Antibody variants against primosomal replication protein N

The target is primosomal replication protein N from Gammaproteobacteria: MEQNLLRFSGVIEKIYPRRTSPAGIAHQDFLMRHRSKQTEAGAAREVHLVLKVHVAADLVDALRSFGLGDRVETMGFLATASHRDQEQLVLHAQSLHRQD

The starting antibody Fv, numbered sequentially along each chain: VH: EVQLLESGGGLVQPGGSLRLSCAASGFTISDYFMSWVRQAPGKGLEWVSSINEGGDSTYYADSVKGRFTISRDNSKNTLYLQMNSLRAEDTAVYYCARNSVSNPDPRLRQPVWGQGTTVTVSS VL: QAVLTQPASLSASPGASASLTCTLRSGFNVGNYNIYWYQQKPGSPPQYLLRYYSDSNKQQGSGVPSRFSGSKDASANAGILLISGLQSEDEADYYCMIHGDNSQVFGGGTKLTVL

Here is the predicted structure of the unmutated complex.
Amino acid sequence: MEQNLLRFSGVIEKIYPRRTSPAGIAHQDFLMRHRSKQTEAGAAREVHLVLKVHVAADLVDALRSFGLGDRVETMGFLATASHRDQEQLVLHAQSLHRQD
Amino acid sequence: EVQLLESGGGLVQPGGSLRLSCAASGFTISDYFMSWVRQAPGKGLEWVSSINEGGDSTYYADSVKGRFTISRDNSKNTLYLQMNSLRAEDTAVYYCARNSVSNPDPRLRQPVWGQGTTVTVSS
Amino acid sequence: QAVLTQPASLSASPGASASLTCTLRSGFNVGNYNIYWYQQKPGSPPQYLLRYYSDSNKQQGSGVPSRFSGSKDASANAGILLISGLQSEDEADYYCMIHGDNSQVFGGGTKLTVL
């Protein structure tokens, strides 16, 4: 079985409106801005990206504890925004914590 | 020492405009969300606006939306608030604030406020 | 209807404790929010005191005495700032704040008098 687990941290950049599915489950997206310094082929590389993160159910409540500019860490899995657009990735969060 | 210093306040007639500035020292604002918060005479604190690190996302209270514009010049380590169509109810002390972020350094983990600049809107 | 409600004033004696409340409007659950507290003395800007989410997730502001602490009263849907061992310099206005999705929301403030 292939693995799909991403540990990712960054700053909350934008919070999109909360939605409720027809089944009554709360959903919400936010943008996370990540900055880090990585080593690639023996050299330092600056990494800067913005990733959309999706939260559902109890994690929508957890997201309410944060505001714009707060640093968070999440673990989850990557999925595409649609099956026809494989270039746009979304991180589906399984946990969400304040990063200190 | 971490400091925020606001300027540009003054007396203006209703319908007029002012541009507030906030000079930061002791830290680099490009790493932080920045905010304006105001306080009318004898009243409480009211959030006005926030802006992200790069300046490409801005947020406003409903009471100022369409009239005020927050901006930043990271090369000058300075935050701005352009205030147009001023009303009497905009009379307040305007504070520049650095939002808190998670950081190992305690000096960088907490909110910082400036000393404020006074805006008076009256006939 | 205000999102955060604080009593306008509170008095307490030197050496006693004061419990300042910040009540969230119906539809907001205090358990889901970081409650930020600020102190403001006359003629001065607000100063950050502390943030409280839970006993394991909180932050004391730099240089803020340990006699300032945060808690929550879930049955009252309120954040609480406790000031123990009150001193005359604790006389000030106290504001609570929470983050909205893309905004900040302040309470109306409580004027604490130490007599």

All structures and effects here come from a prediction model, not from measurement, and may not reflect real binding.

1. Introduce light Y36E into the starting design, our baseline, and what you get is a large decline in predicted binding. In CDR-L1, light Y36 only grazes target R98. A glutamate might seem a natural partner for that arginine, but the model cannot place this variant reliably, and so faint an original contact does not explain the loss.

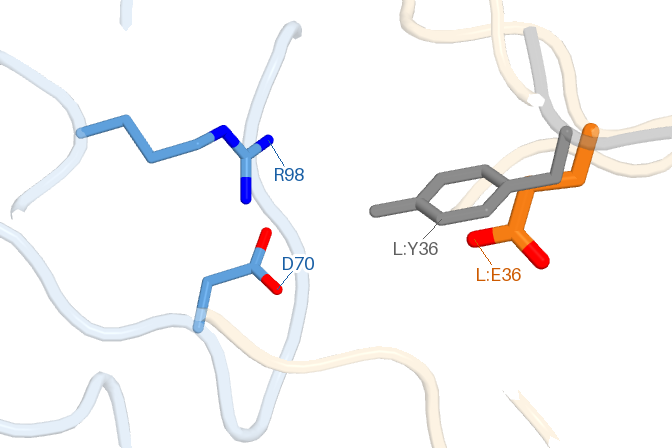
Light Y36E near target D70 and R98, with the old side chain in gray, the new one in orange and target residues in blue. Here and below, any dashes link polar atoms that lie close in one sampled model; the description keeps to bonds found in a majority of the models.

2. The complex formed with light Y53G and light D101N is likely far looser than with the baseline. Light Y53 in CDR-L2 rests against target S65, while light D101 in CDR-L3 touches target I15 and hydrogen-bonds to target Q28. The variant gives up both a ring and a negative charge, and either could account for its lack of a clear binding position.

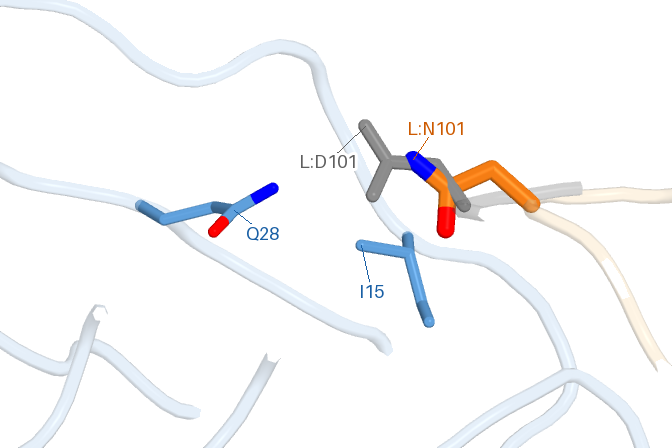
Light D101N with target I15 and Q28.

3. The heavy F33Q variant is predicted to bind the target far worse. The ring of heavy F33, in CDR-H1, lies against target V11, E13, L68 and G69. With glutamine, no dependable complex emerges, probably because a flexible, polar side chain is a poor replacement for that broad, nonpolar surface.

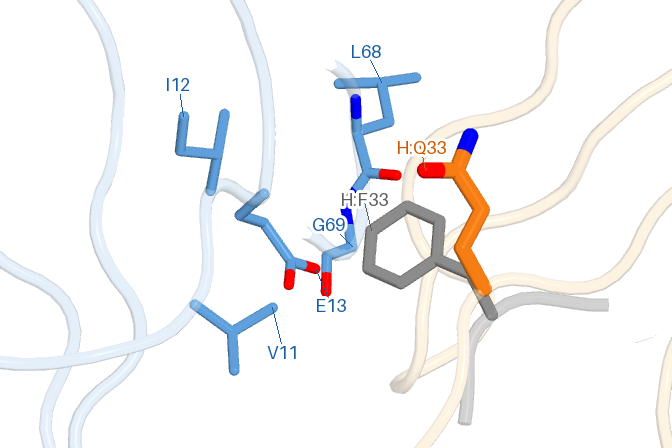
Heavy F33Q laid onto the baseline pose, with target V11, I12, E13, L68 and G69.

4. Introduce heavy N52K with heavy S100Y and you get a steep drop in modelled binding. Heavy N52 in CDR-H2 hydrogen-bonds to target E13, and heavy S100 in CDR-H3 brushes target G69 and D70. Lysine could in principle pair with the glutamate, but both replacements are larger and may crowd the interface. The variant's placement is too uncertain to tell.

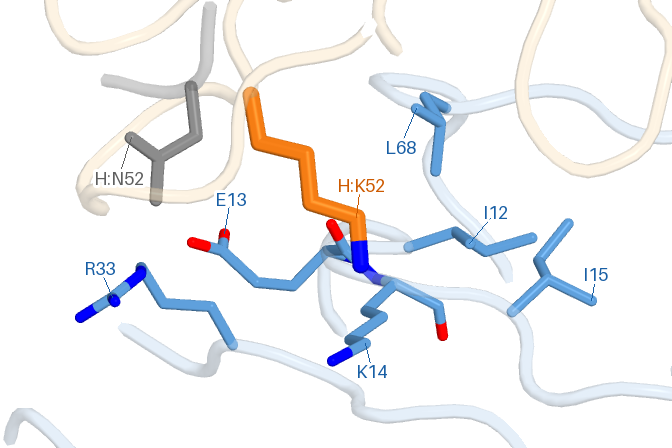
Heavy N52K laid onto the baseline pose, with target E13 and neighbours including K14 and R33.

5. With heavy N52L and light N102R, the complex is likely much looser than the baseline's. Leucine cannot keep the hydrogen bond from heavy N52 to target E13. Light N102 in CDR-L3 bonds to the backbone of target I15 and leans on target L68, a short reach that may not suit arginine. The model settles on no pose, and the two effects cannot be separated.

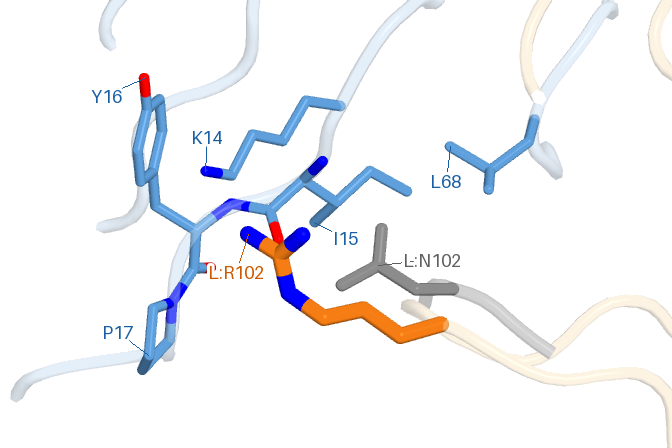
Light N102R laid onto the baseline pose, with target K14, I15, Y16, P17 and L68.

6. The variant with heavy E53L and light D101S is expected to bind far worse. Heavy E53 in CDR-H2 sits near target E13, so leucine should relieve a repulsion between acids. Serine, however, shortens and neutralizes the light side chain that meets target I15 and Q28. No trustworthy structure results, and this pair alone cannot show which substitution does the harm.

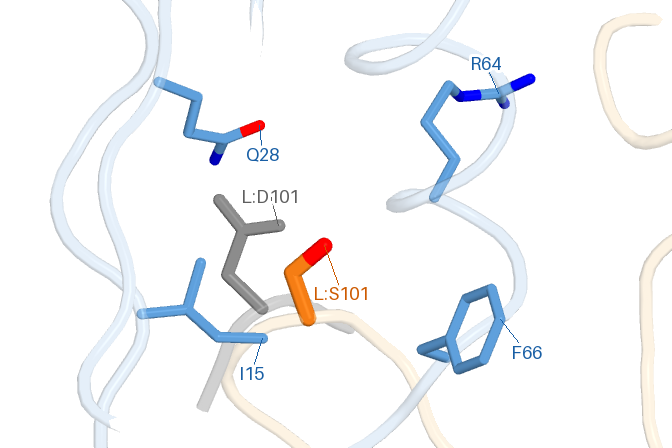
Light D101S with target I15, Q28, R64 and F66.

7. Make the light N34Y substitution and predicted binding falls sharply. Light N34 in CDR-L1 hydrogen-bonds to the backbone of target S65. A bond to backbone demands precise spacing, which the much longer tyrosine probably cannot match, though its own contacts remain unresolved.

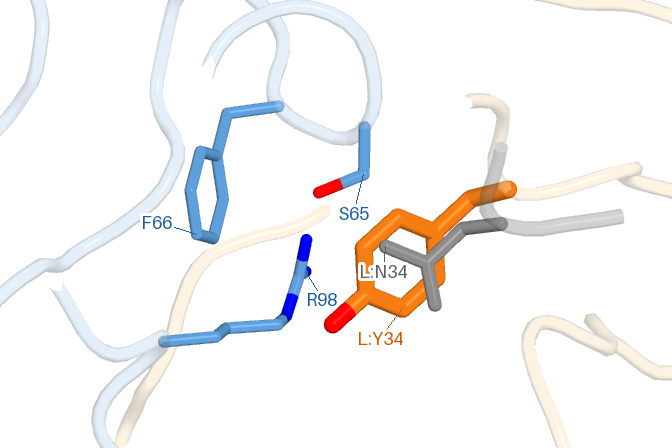
Light N34Y with target S65, F66 and R98.

8. A binder bearing heavy D31I and light N32L likely forms a far looser complex than the baseline does. Heavy D31 in CDR-H1 makes a salt bridge with target R35. Light N32 in CDR-L1 lies against target D61 and R64, and its backbone bonds to that of target S65. Both substitutions put greasy side chains beside charged ones, and either may be why no convincing pose appears.

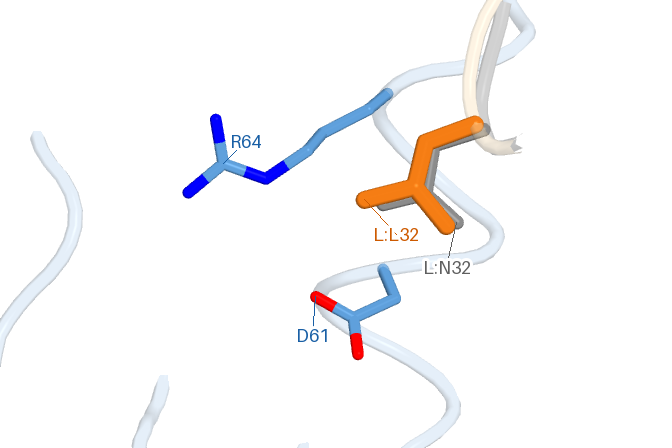
Light N32L with target D61 and R64.

9. The variant combining light N32R and light D101H binds much worse in the model. Its contacts cannot be read with confidence, but arginine brings positive charge to a position that touches target R64. Histidine, meanwhile, replaces the small acid beside target I15 and Q28 with a mostly neutral ring. Both are plausible liabilities.

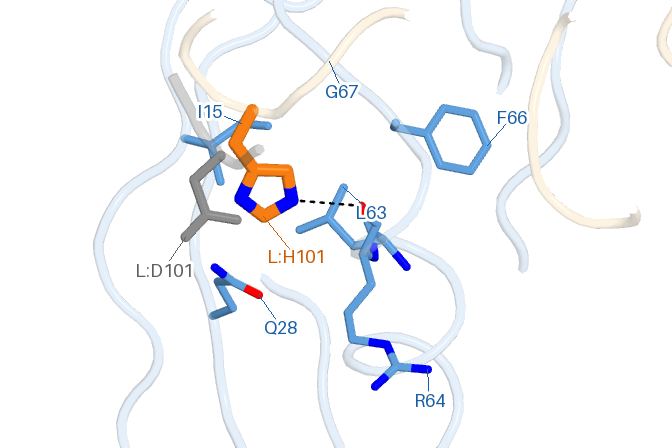
Light D101H with target I15, Q28, R64 and nearby residues.

10. Introduce light D101I alone and the result is a large loss of predicted binding. Isoleucine might suit the neighbouring target I15, but its side chain cannot hydrogen-bond to target Q28, and the variant finds no reliable position. This site appears to need more than nonpolar contact.

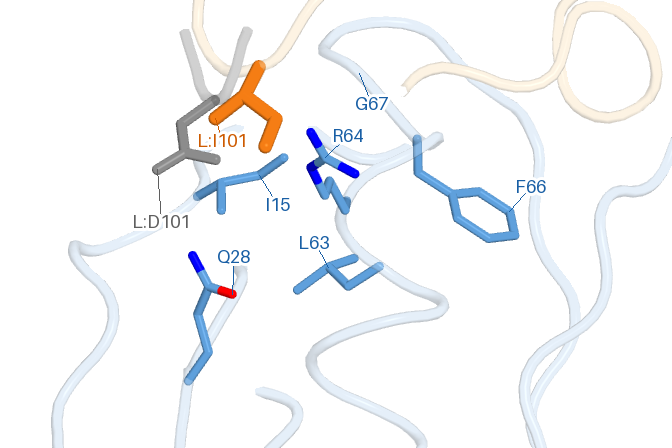
Light D101I with target I15, Q28, L63, R64, F66 and G67.

11. The complex with light R51T is likely far looser than with the baseline. Light R51 is a framework residue close to target R98, so removing its positive charge looks helpful on paper. Yet the model no longer docks the antibody with confidence. The arginine presumably contributes something that the baseline contacts do not reveal.

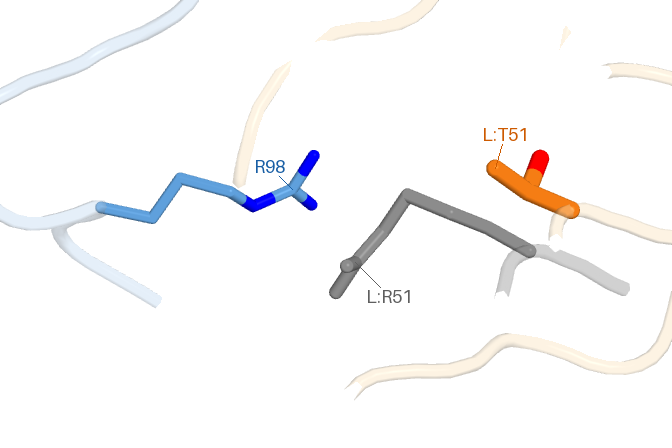
Light R51T with target R98.

12. The variant carrying only light D101S is predicted to bind far worse. Serine is polar, but it may fall short of target I15 and Q28, and again the pose is uncertain. This substitution is enough to cause a loss like that of variant 6, without heavy E53L. Asparagine, histidine, isoleucine and serine all remove the negative charge here, which suggests that the charge matters.

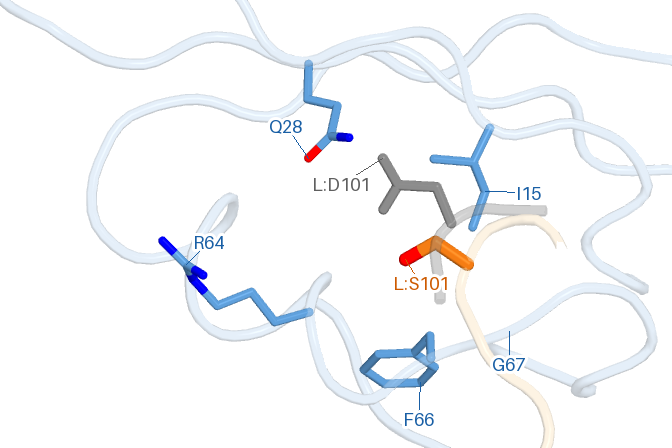
Light D101S with target I15, Q28, R64, F66 and G67.

13. Introduce light G100D and what you get is a large improvement in predicted binding. The CDR-L3 glycine has no consistent contact with the target, and the aspartate itself only skims target R18. Next door, however, light D101 gains a salt bridge with that arginine. The added acid may draw target R18 toward the loop, or replacing a flexible glycine may steady the loop in a suitable shape. This variant becomes the baseline.

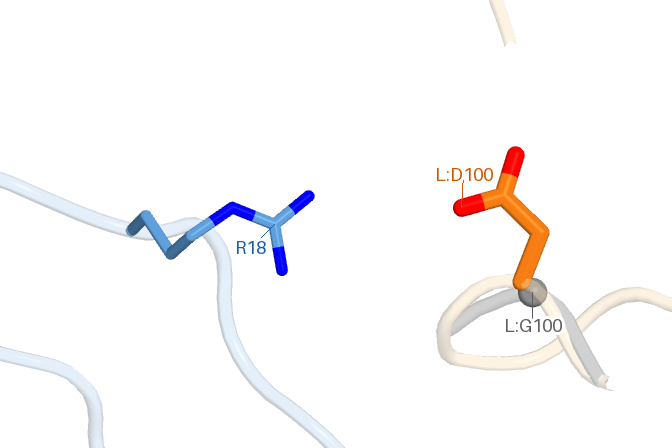
Light G100D with target R18.

14. With heavy V101G and heavy N103S added, the complex is likely tighter than with the baseline. In CDR-H3, heavy V101 only brushes target G69, R71 and R98, and heavy N103 makes no lasting contact. Now heavy G101 forms a backbone-to-backbone hydrogen bond with target G69, and the backbone of heavy S103 bonds to target R71. Elsewhere, light Y33 gains a hydrogen bond to target R64, and heavy R109 settles against target R71 despite their like charges. Smaller side chains may let the loop approach more closely, though neither substitution can be credited alone. Both join the baseline.

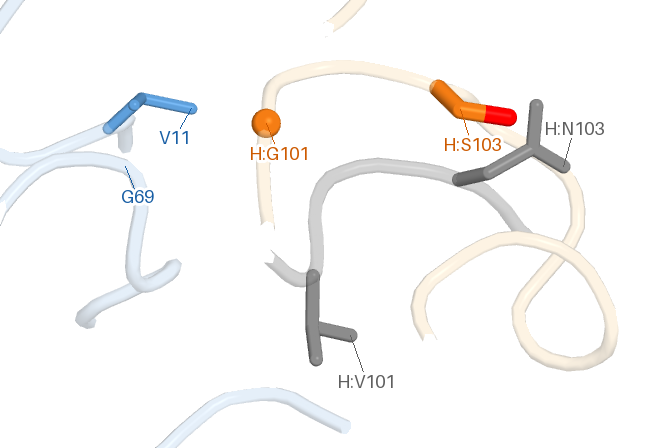
Heavy V101G and N103S with target V11 and G69, the previous binder laid onto the new pose.

15. The variant with heavy S57G and heavy S100Y is expected to bind the target worse. In CDR-H2, glycine gives up the faint contact between heavy S57 and target E13. Heavy S100 by now hydrogen-bonds to the backbone of target G69, whereas tyrosine lies against target G69 and D70 without that bond. The bond from light Y33 to target R64 also disappears. The extra bulk seems not to repay these losses, although the glycine may share the blame, and the baseline stays.

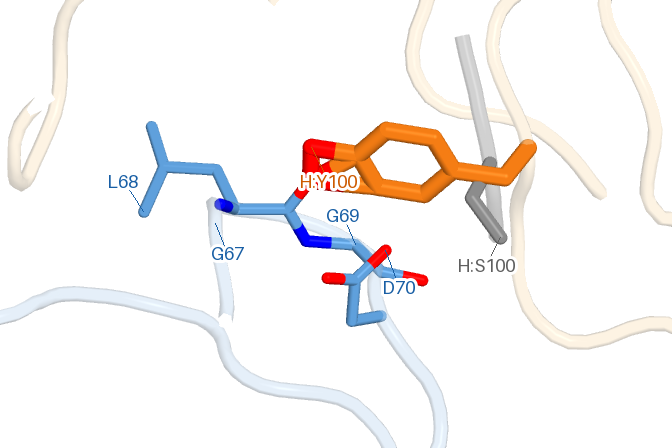
Heavy S100Y with target G67, L68, G69 and D70.

16. Introduce heavy F33Y with heavy R109W and you get a large decline in computed binding. Tyrosine keeps the ring's contacts with target E13, L68 and G69 and adds a hydrogen bond to the backbone of target I12. Tryptophan, in CDR-H3, rests on target R71 and D100, removing a charge repulsion but losing the arginine's bond to the backbone of target D100. Heavy S100 also stops pressing against target G69, and light Y33 loses its bond to target R64. Local gains appear to come at the expense of the wider fit, and either substitution could be responsible. Neither is kept.

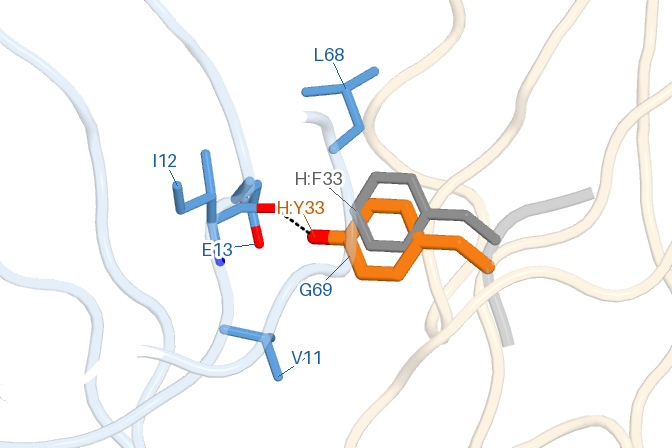
Heavy F33Y with target V11, I12, E13, L68 and G69.

The best design overall is variant 14, which carries light G100D, heavy V101G and heavy N103S and is predicted to bind far better than the start, with a confidently modelled interface.

Its sequence is: VH: EVQLLESGGGLVQPGGSLRLSCAASGFTISDYFMSWVRQAPGKGLEWVSSINEGGDSTYYADSVKGRFTISRDNSKNTLYLQMNSLRAEDTAVYYCARNSGSSPDPRLRQPVWGQGTTVTVSS VL: QAVLTQPASLSASPGASASLTCTLRSGFNVGNYNIYWYQQKPGSPPQYLLRYYSDSNKQQGSGVPSRFSGSKDASANAGILLISGLQSEDEADYYCMIHDDNSQVFGGGTKLTVL

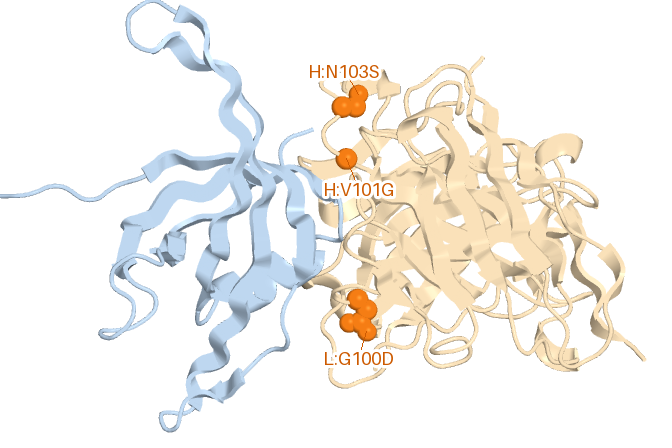
The whole final complex, with the target in pale blue, the binder in pale orange and side chains that differ from the start as orange spheres.

Against this target, the predictions favor acids at particular arginines: light D100 and D101 near target R18, and heavy D31 at target R35. They also favor a CDR-H3 with small residues at heavy 100, 101 and 103, close enough to hydrogen-bond with target G69 and R71. Aromatic rings supply much of the remaining contact, with heavy F33 on the patch around target L68, light Y33 at target R64 and light Y36 now bonding to target R98. Short, polar asparagines suit light 34 and light 102, which reach the target backbone, and heavy 52, which meets target E13. The evidence is firmest where single substitutions test it, at heavy 33 and light 34, 36, 51, 100 and 101.

The predictions argue against neutralizing light D101, removing the ring at heavy 33 or trading short hydrogen-bonding side chains for bulky ones. They also discourage judging a position by one nearby charge. An acid at light 36 fares poorly despite target R98, while arginine is favored at light 51, where in the final design it lies against that same residue and forms a salt bridge with target D100.